# Tuning a minibinder against GreA, side chain by side chain

A phenylalanine on a surface loop is the landmark of this site on GreA, a transcription elongation factor from Bacilli. The starting design, a 73-residue minibinder, surrounded that ring with nonpolar side chains and reached out to the neighboring strands and helices.

Target sequence: MVDKVYPMTLEGKEKLENELEELKTVKRKEIVERIKIARGFGDLSENSEYESAKDEQAFVEGRITTIETMIRFAQIIDNNGVDKDEVSIGKSITFIEMPDGEEETYTIVGSAEADPFSGKISNESPIAKSLIGKKLGEMATVSTPGGDMEVKIVKVS

Starting binder: RRKKLYSLPTAAEIRDLLQRLVDDPGKLFLTRRLLRWMLDEFPDADQHEYAAIFEGLFGFPPDLFFKLVALQQ

A model of the two together, with the target as the first chain:
Amino acid sequence: MVDKVYPMTLEGKEKLENELEELKTVKRKEIVERIKIARGFGDLSENSEYESAKDEQAFVEGRITTIETMIRFAQIIDNNGVDKDEVSIGKSITFIEMPDGEEETYTIVGSAEADPFSGKISNESPIAKSLIGKKLGEMATVSTPGGDMEVKIVKVS
Amino acid sequence: RRKKLYSLPTAAEIRDLLQRLVDDPGKLFLTRRLLRWMLDEFPDADQHEYAAIFEGLFGFPPDLFFKLVALQQ
Repeated sequence: MVDKVYPMTLEGKEKLENELEELKTVKRKEIVERIKIARGFGDLSENSEYESAKDEQAFVEGRITTIETMIRFAQIIDNNGVDKDEVSIGKSITFIEMPDGEEETYTIVGSAEADPFSGKISNESPIAKSLIGKKLGEMATVSTPGGDMEVKIVKVS
Repeated sequence: RRKKLYSLPTAAEIRDLLQRLVDDPGKLFLTRRLLRWMLDEFPDADQHEYAAIFEGLFGFPPDLFFKLVALQQ
């Protein structure tokens, strides 16, 4: 029984598949060889390089597992029946913090494609949850751990 | 060498990146506000705690967070 699905674009899924292939066919093998070489050097070299290689191995293996889960449970986004003015996953939303804030634009994406540093927020984030289902022109309260803010939706695309 | 992309960042590297983003006036206001809150409330968090807090703020998994941090190095 699946507890979670991972909404994403077809392009996002392809990017994950490409990253998975590189991790499995290139990075995993490079790291195993790096570890083998580090073990052959002696105590001084083995201590620092071996630990670095083991850290990278753990991170790579963890990323592989996560990507495999995301691909296995991927759900391709389909907005064909959604009102053009309605906030939903896959859309860019511009809002103003009331009463005197400037406009800001975020794109709502699935967690696999999130990059809040470039304005791509997960549909599971408190910001996105507060906005999904609202329409152009509506007021909304964006609930976050750092506090609530009132916003007005001024563009949905 | 390639440690940048799949290396686990330290808590200090994470704090430094978040502070740079908070201080950048060209970055998204709400995102910067949430990152400022995170730094102010959890100045002693380790890298795993920061990843969990970030997951709560922005809704994505810790391994993606670590990858994004590494890409900013």

All structures and changes in binding described here were computed, not measured. Each step was made on, and compared with, the best design so far. Residues marked "target" belong to GreA, and all others to the binder.

## Step 1: p.Leu30Met + p.Thr31Arg + p.Arg33Tyr

In predicted binding, the p.Leu30Met + p.Thr31Arg + p.Arg33Tyr variant was severely impaired. Leu30 had rested on target Tyr106, Ile127 and Met149, Thr31 had hydrogen-bonded to target Tyr106, and Arg33 had paired with target Glu97. The variant could not be placed reliably on GreA, and no single replacement could be blamed.

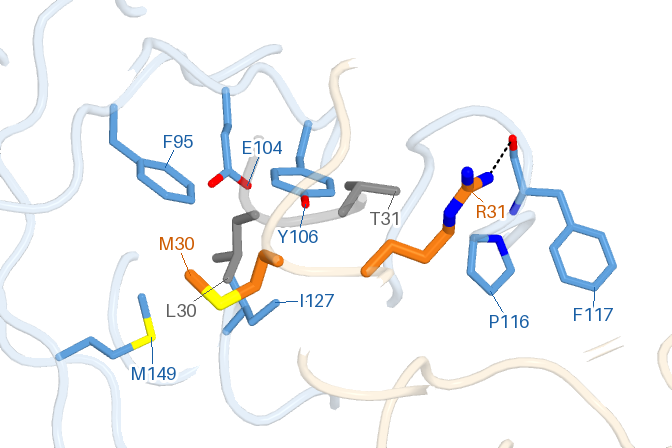
p.Leu30Met and p.Thr31Arg, with old side chains in gray, new ones in orange, and target residues including Tyr106 and Ile127 in blue. Throughout, dashed lines are the polar contacts of just the one model drawn; a bond that most other predictions lack is treated as absent in the text.

## Step 2: p.Lys4Ser

With p.Lys4Ser, predicted affinity increased. Lys4, in the opening loop, had no steady partner, whereas serine hydrogen-bonded to target Glu56, and nearby Tyr6 settled against the same glutamate. A short hydroxyl side chain may be easier to hold in place than a long, flexible lysine. Ser4 was carried forward.

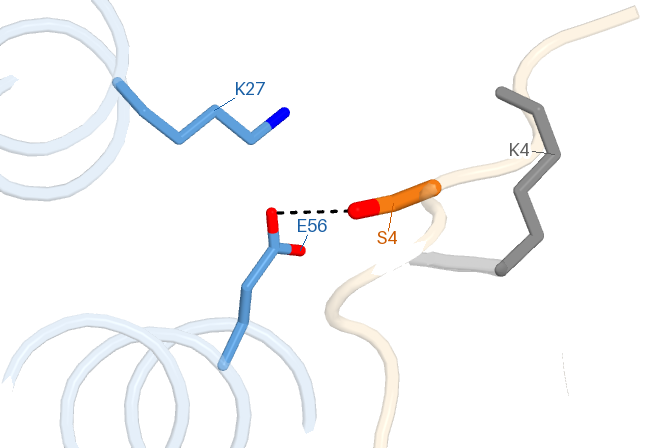
p.Lys4Ser with target Lys27 and Glu56.

## Step 3: p.Phe54Tyr + p.Asp63Ala + p.Lys67Asp

The combination p.Phe54Tyr + p.Asp63Ala + p.Lys67Asp was predicted to reduce affinity sharply. Tyr54 kept its contact with target Pro116 but lost the landmark, target Phe117. In helix 4, Ala63 gave up a salt bridge to target Arg63, and Asp67 one to target Glu19. The binder shifted, and Ser4 and Tyr6 lost their hydrogen bonds.

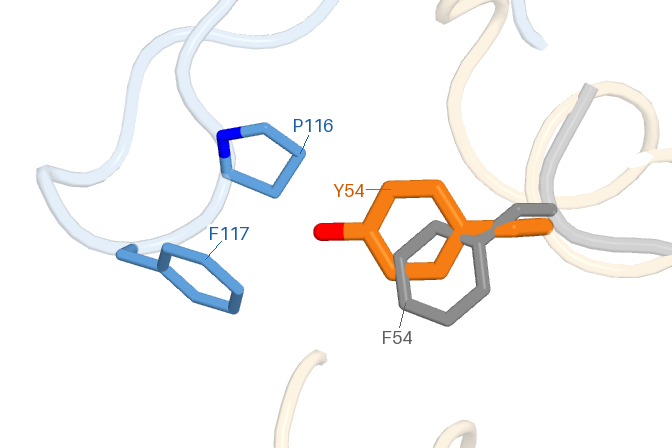
p.Phe54Tyr with target Pro116 and Phe117, the old binder overlaid on the new pose.

## Step 4: p.Tyr6Ser + p.Pro61Asp + p.Leu64Thr

The p.Tyr6Ser + p.Pro61Asp + p.Leu64Thr variant was expected to bind far more weakly than the best design so far. Tyr6 had hydrogen-bonded to target Glu19 while lying against target Leu23, Lys27, Glu56, Phe59 and Val60. Serine could hardly fill that space, though the changes at 61 and at 64, where leucine had touched target Ala114, may also have mattered. No dependable model of the complex emerged.

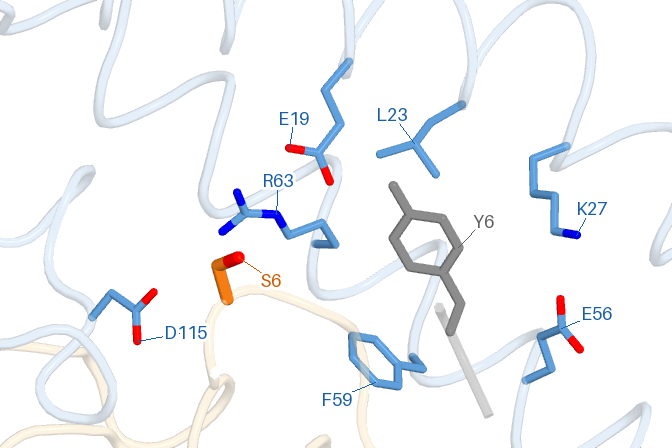
p.Tyr6Ser with target Glu19, Leu23, Lys27 and Phe59, the variant overlaid on the earlier pose.

## Step 5: p.Phe29Lys

Here p.Phe29Lys raised predicted binding. At the start of helix 2, Phe29 had held target Glu104 through a backbone hydrogen bond. Lysine preserved that bond and added a salt bridge to target Glu102, suggesting that a positive charge suited this acidic edge better than a ring. Lys29 was kept.

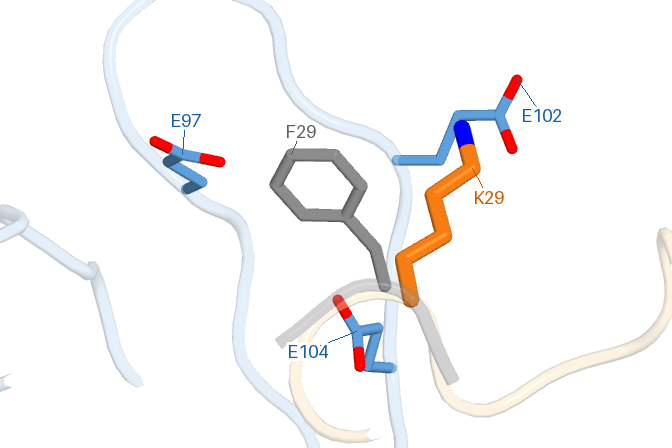
p.Phe29Lys with target Glu97, Glu102 and Glu104.

## Step 6: p.Lys67Asp

In the predictions, p.Lys67Asp alone performed far worse than the best design so far. A hydrogen bond to target Thr66 replaced the salt bridge to target Glu19, and Ser4 and Tyr6 again lost their hydrogen bonds. Repulsion from that glutamate may have unsettled the opening loop, which could also account for much of step 3.

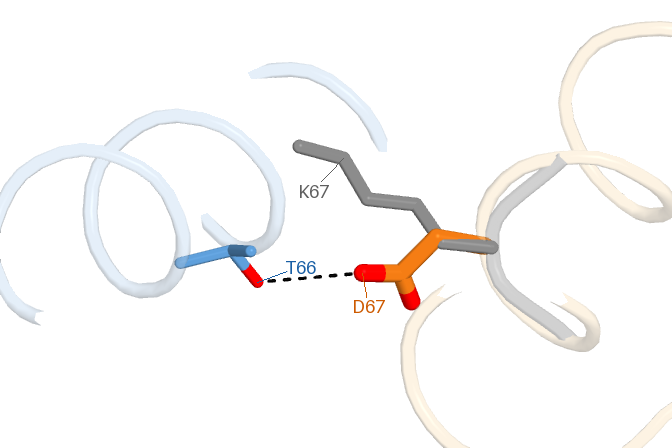
p.Lys67Asp with target Thr66, the old binder overlaid on the new pose.

## Step 7: p.Lys67Ile

Modelled binding of the p.Lys67Ile variant was essentially unchanged. Isoleucine surrendered the salt bridge to target Glu19, but lay against target Phe59 and Arg63 and removed a positive charge from beside that arginine. These effects plausibly cancelled, implying that step 6 suffered more from adding aspartate than from losing lysine. The variant was not adopted.

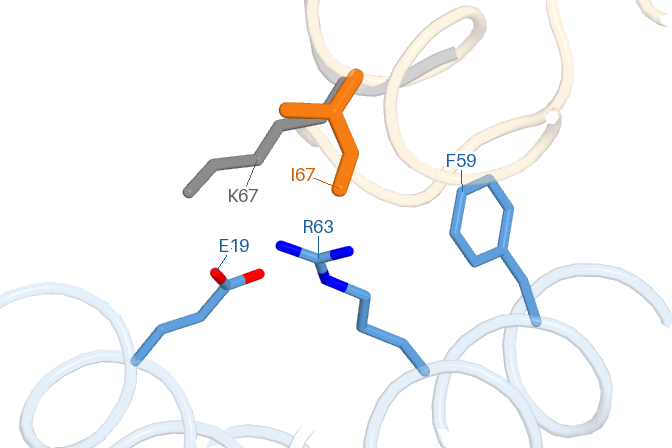
p.Lys67Ile with target Glu19, Phe59 and Arg63.

## Step 8: p.Leu21Tyr + p.Leu30Phe + p.Asp63Ala

With p.Leu21Tyr + p.Leu30Phe + p.Asp63Ala, computed affinity fell steeply. Tyr21 added a hydrogen bond to the backbone of target Phe117, and Phe30 reached target Thr144. Ala63, however, lost the salt bridge to target Arg63 and the hydrogen bond to target Thr66, while Ser4 and Tyr6 lost their bonds too. New contacts in one region apparently did not pay for losses in another.

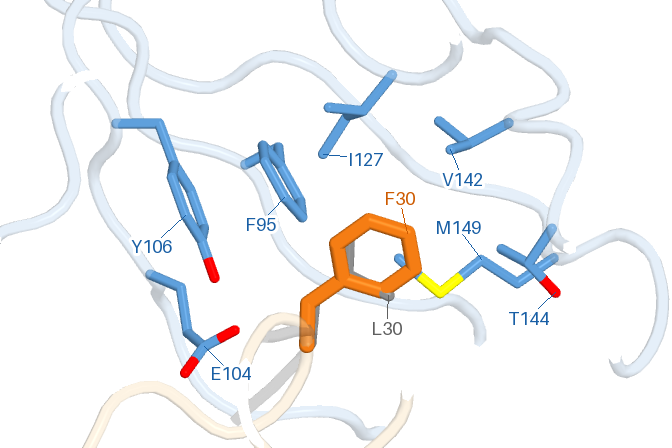
p.Leu30Phe with target Tyr106, Ile127, Thr144 and Met149.

## Step 9: p.Ser4Tyr + p.Arg33His + p.Leu68Asn

Together, p.Ser4Tyr + p.Arg33His + p.Leu68Asn were predicted to reduce affinity greatly. Tyr4 left target Glu56 for target Arg34, His33 traded a salt bridge for a hydrogen bond to the backbone of target Gly146, and Asn68 lost touch with target Asp115. Tyr6 also came away from target Glu19, Leu23 and Lys27, perhaps disturbed by the larger residue at 4.

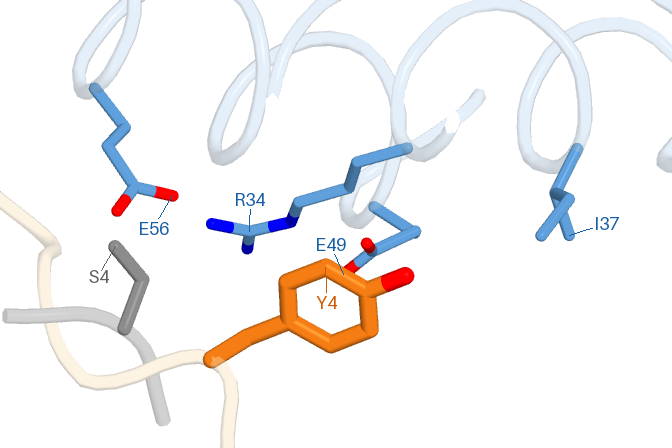
p.Ser4Tyr with target Arg34 and Glu56, the old binder overlaid on the new pose.

## Step 10: p.Leu21Thr + p.Leu28Pro + p.Lys67Ile

The p.Leu21Thr + p.Leu28Pro + p.Lys67Ile variant was expected to bind more strongly. Thr21 still touched target Phe117, and Pro28, in the loop before helix 2, now joined it. Leu30 took over a backbone hydrogen bond to target Tyr106 from Thr31, which turned to the backbone of target Pro116.

Proline restricts the backbone and may have favored this arrangement. Since Ile67 alone had been neutral, the gain probably involved position 21 or 28, though neither was isolated. All three replacements were carried forward.

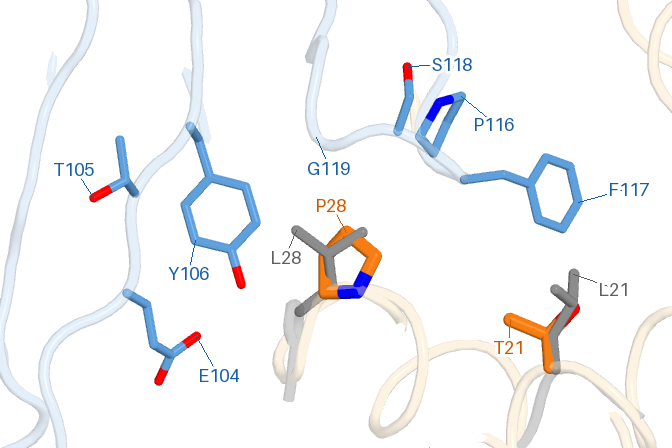
p.Leu28Pro and p.Leu21Thr with target Tyr106, Phe117 and Gly119.

## Step 11: p.Tyr6Gln + p.Leu30Phe + p.Arg33Lys

Here p.Tyr6Gln + p.Leu30Phe + p.Arg33Lys lowered predicted binding drastically. Phe30 retained leucine's partners and Lys33 still paired with target Glu97, but Gln6 held none of tyrosine's contacts, and Ser4 lost its hydrogen bond. The missing ring was the likeliest cause, although Phe30 had also appeared in the poorly faring variant of step 8.

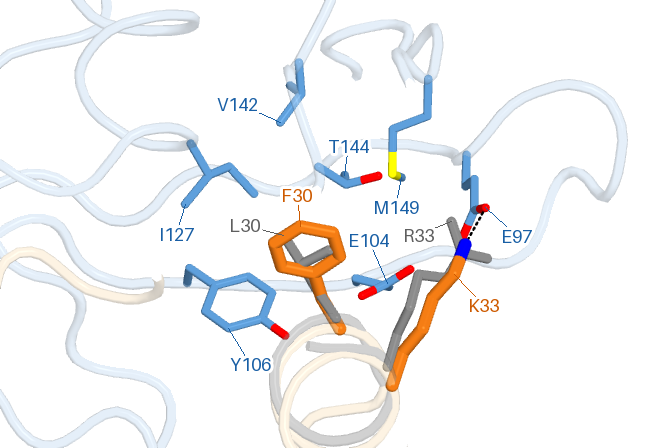
p.Leu30Phe and p.Arg33Lys with target Glu97, Tyr106, Ile127 and Met149.

## Step 12: p.Ser7Asn + p.Leu30Met + p.Gly59Lys

The p.Ser7Asn + p.Leu30Met + p.Gly59Lys variant performed worse in the predictions. Ser7 had only grazed the target. Met30 kept the same nonpolar neighbors but lost a backbone hydrogen bond to target Glu104, while Lys59 exchanged one to target Ser122 for contact with target Glu124 and Ser125. Glycine may allow a loop shape that lysine adopts less easily.

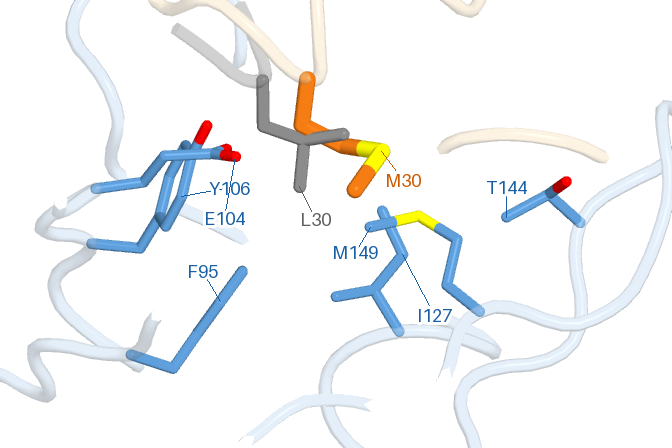
p.Leu30Met with target Glu104, Tyr106, Ile127 and Met149.

## Step 13: p.Leu8Met

In computed binding, the p.Leu8Met variant was about unchanged. Either side chain merely brushed target Phe59, so this loop position probably contributed little. Leu8 stayed.

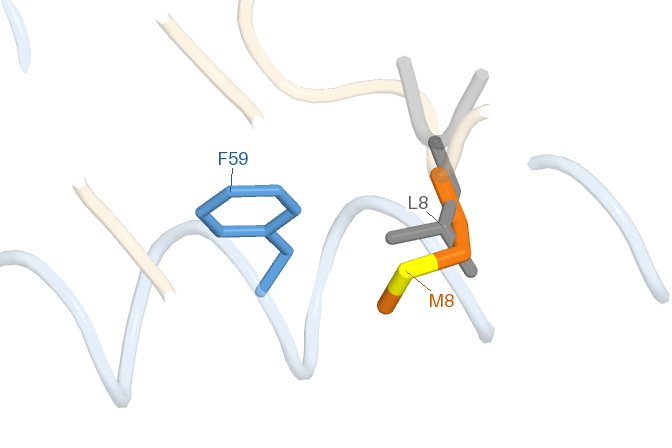
p.Leu8Met with target Phe59.

## Step 14: p.Trp37Phe

With p.Trp37Phe, predicted affinity stayed roughly level. Both rings lay against target Pro145 from helix 2. Aromatic faces pair well with proline, and the smaller one seemed sufficient. Trp37 was retained.

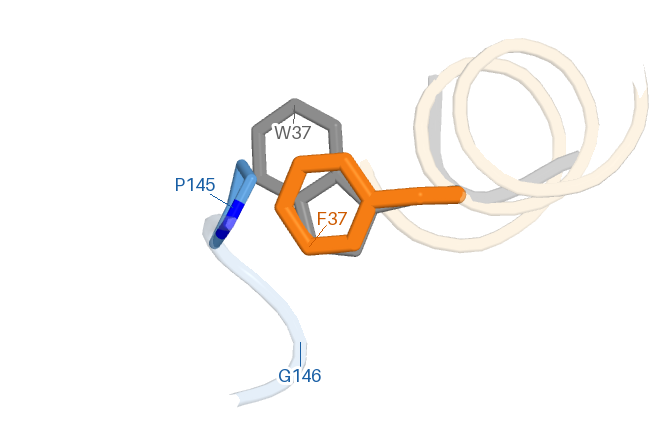
p.Trp37Phe with target Pro145 and Gly146.

## Step 15: p.Arg33His

On its own, p.Arg33His was predicted to preserve affinity. Histidine lost both the salt bridge to target Glu97 and the contact with target Met149, so the contacts did not explain the result. It did suggest that the drop in step 9 owed more to position 4 or 68. Arg33 remained.

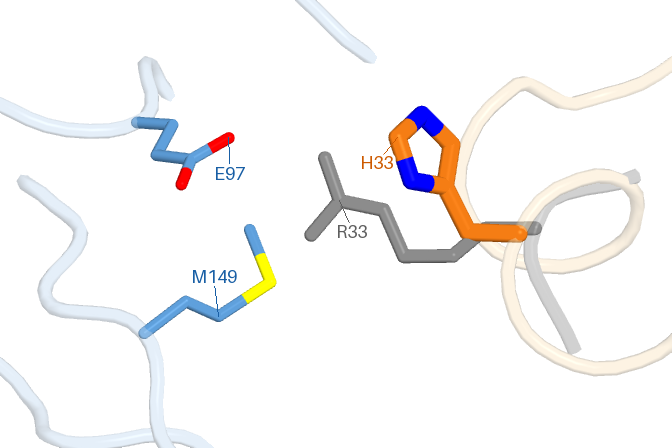
p.Arg33His with target Glu97 and Met149.

## Step 16: p.Thr21Trp + p.Leu57Phe + p.Ile67Val

The p.Thr21Trp + p.Leu57Phe + p.Ile67Val variant was expected to show much weaker binding. Trp21 and Phe57 still met target Phe117 and Pro145 respectively, but Val67 no longer reached target Arg63. Pro28 lost target Phe117 and Gly119, and Leu30 its backbone bond to target Tyr106. The bulky tryptophan may have crowded out the arrangement gained in step 10.

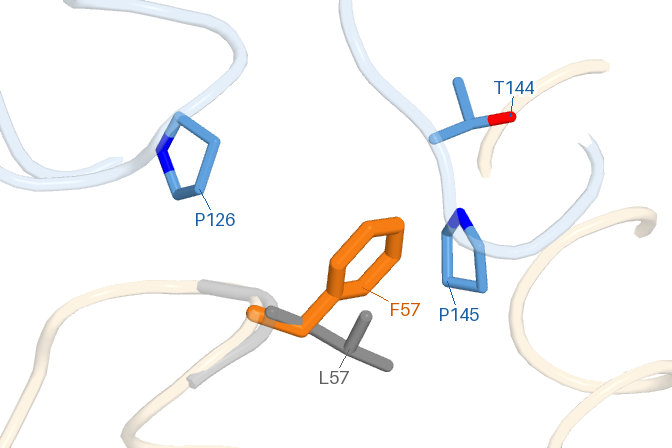
p.Leu57Phe with target Pro126, Thr144 and Pro145.

## Step 17: p.Leu17Val + p.Leu34Asn + p.Phe54Val

Here p.Leu17Val + p.Leu34Asn + p.Phe54Val raised modelled binding. Val17 stayed against target Phe117, Asn34 only skimmed the surface around target Thr144, and Val54 let go of target Pro116 and Phe117. Those contacts did not explain the gain. Elsewhere, Leu30 reached target Phe95 and Gln72 met target Phe117, so less bulk may have let the binder settle differently. All three replacements were kept.

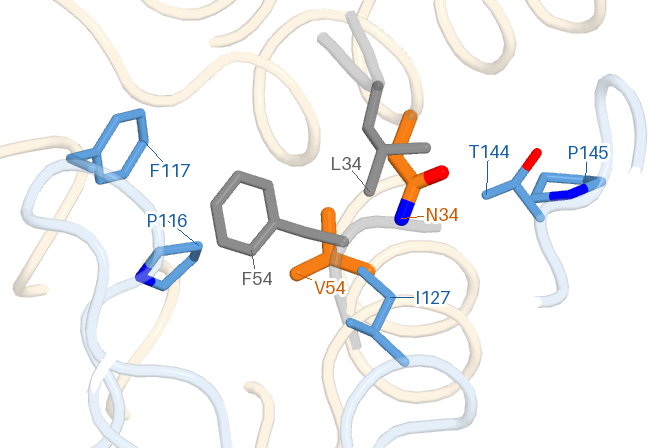
p.Leu34Asn and p.Phe54Val with target Pro116, Phe117, Ile127 and Thr144.

## Step 18: p.Leu18Ile + p.Phe58Met + p.Phe60Val

The p.Leu18Ile + p.Phe58Met + p.Phe60Val variant was predicted to perform on par with the best design so far. Position 18 hardly engaged the target, and Met58 and Val60 both still covered target Pro116. Valine lost target Ser111 and Ala114, but Pro61 and Leu64 picked them up, possibly compensating. These replacements were not adopted.

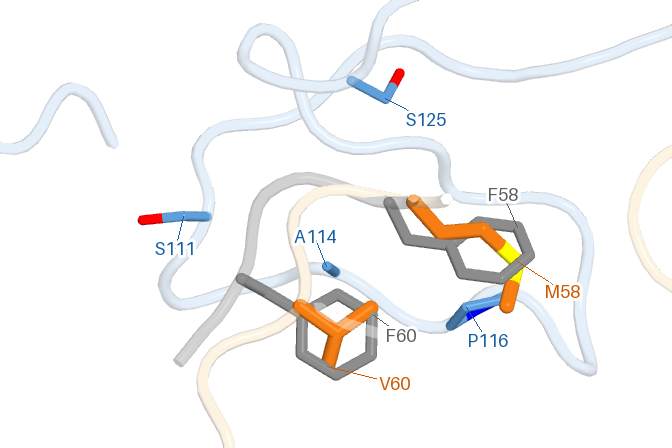
p.Phe60Val and p.Phe58Met with target Ser111, Ala114 and Pro116.

## What GreA wants from a binder

The best design overall came from step 17 and was predicted to bind far better than the start, with a confidently modelled interface. It carried p.Lys4Ser + p.Leu17Val + p.Leu21Thr + p.Leu28Pro + p.Phe29Lys + p.Leu34Asn + p.Phe54Val + p.Lys67Ile.

Final binder: RRKSLYSLPTAAEIRDVLQRTVDDPGKPKLTRRNLRWMLDEFPDADQHEYAAIVEGLFGFPPDLFFILVALQQ

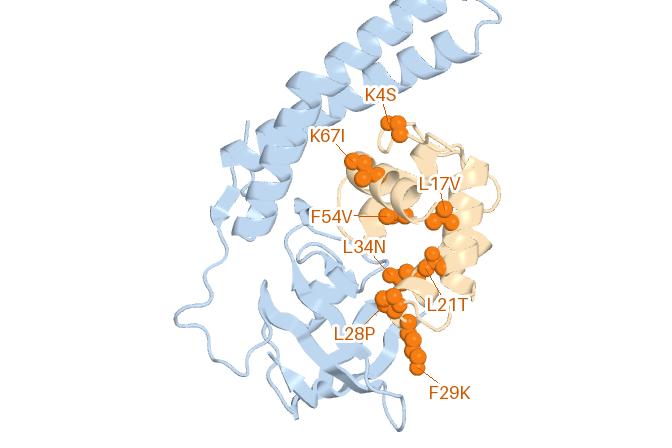
The final complex, with the target in pale blue, the binder in pale orange, and side chains that differ from the start as orange spheres.

Along the target's helices, the predictions favored a tyrosine at 6, combining broad packing with a hydrogen bond to target Glu19, and a small hydrogen-bonding residue at 4. Position 67 accepted lysine or isoleucine. Aspartate at 63, facing target Arg63 and Thr66, appeared useful, though it was never replaced alone.

Around target Phe117, they favored compact residues, namely Val17, Thr21 and Pro28, each adopted as part of a group. By the strands, they favored a positive charge at 29 and leucine at 30, backbone-bonded to target Tyr106. Nonpolar cover for target Pro116 and Pro145 tolerated different shapes at 37, 58 and 60, and the salt bridge at 33 was dispensable.

The clearest thing to avoid was aspartate at 67. With less certainty, because the replacements came in groups, the predictions also disfavored removing Tyr6, Gly59 or Asp63, and placing large rings at 4, 21 or 30.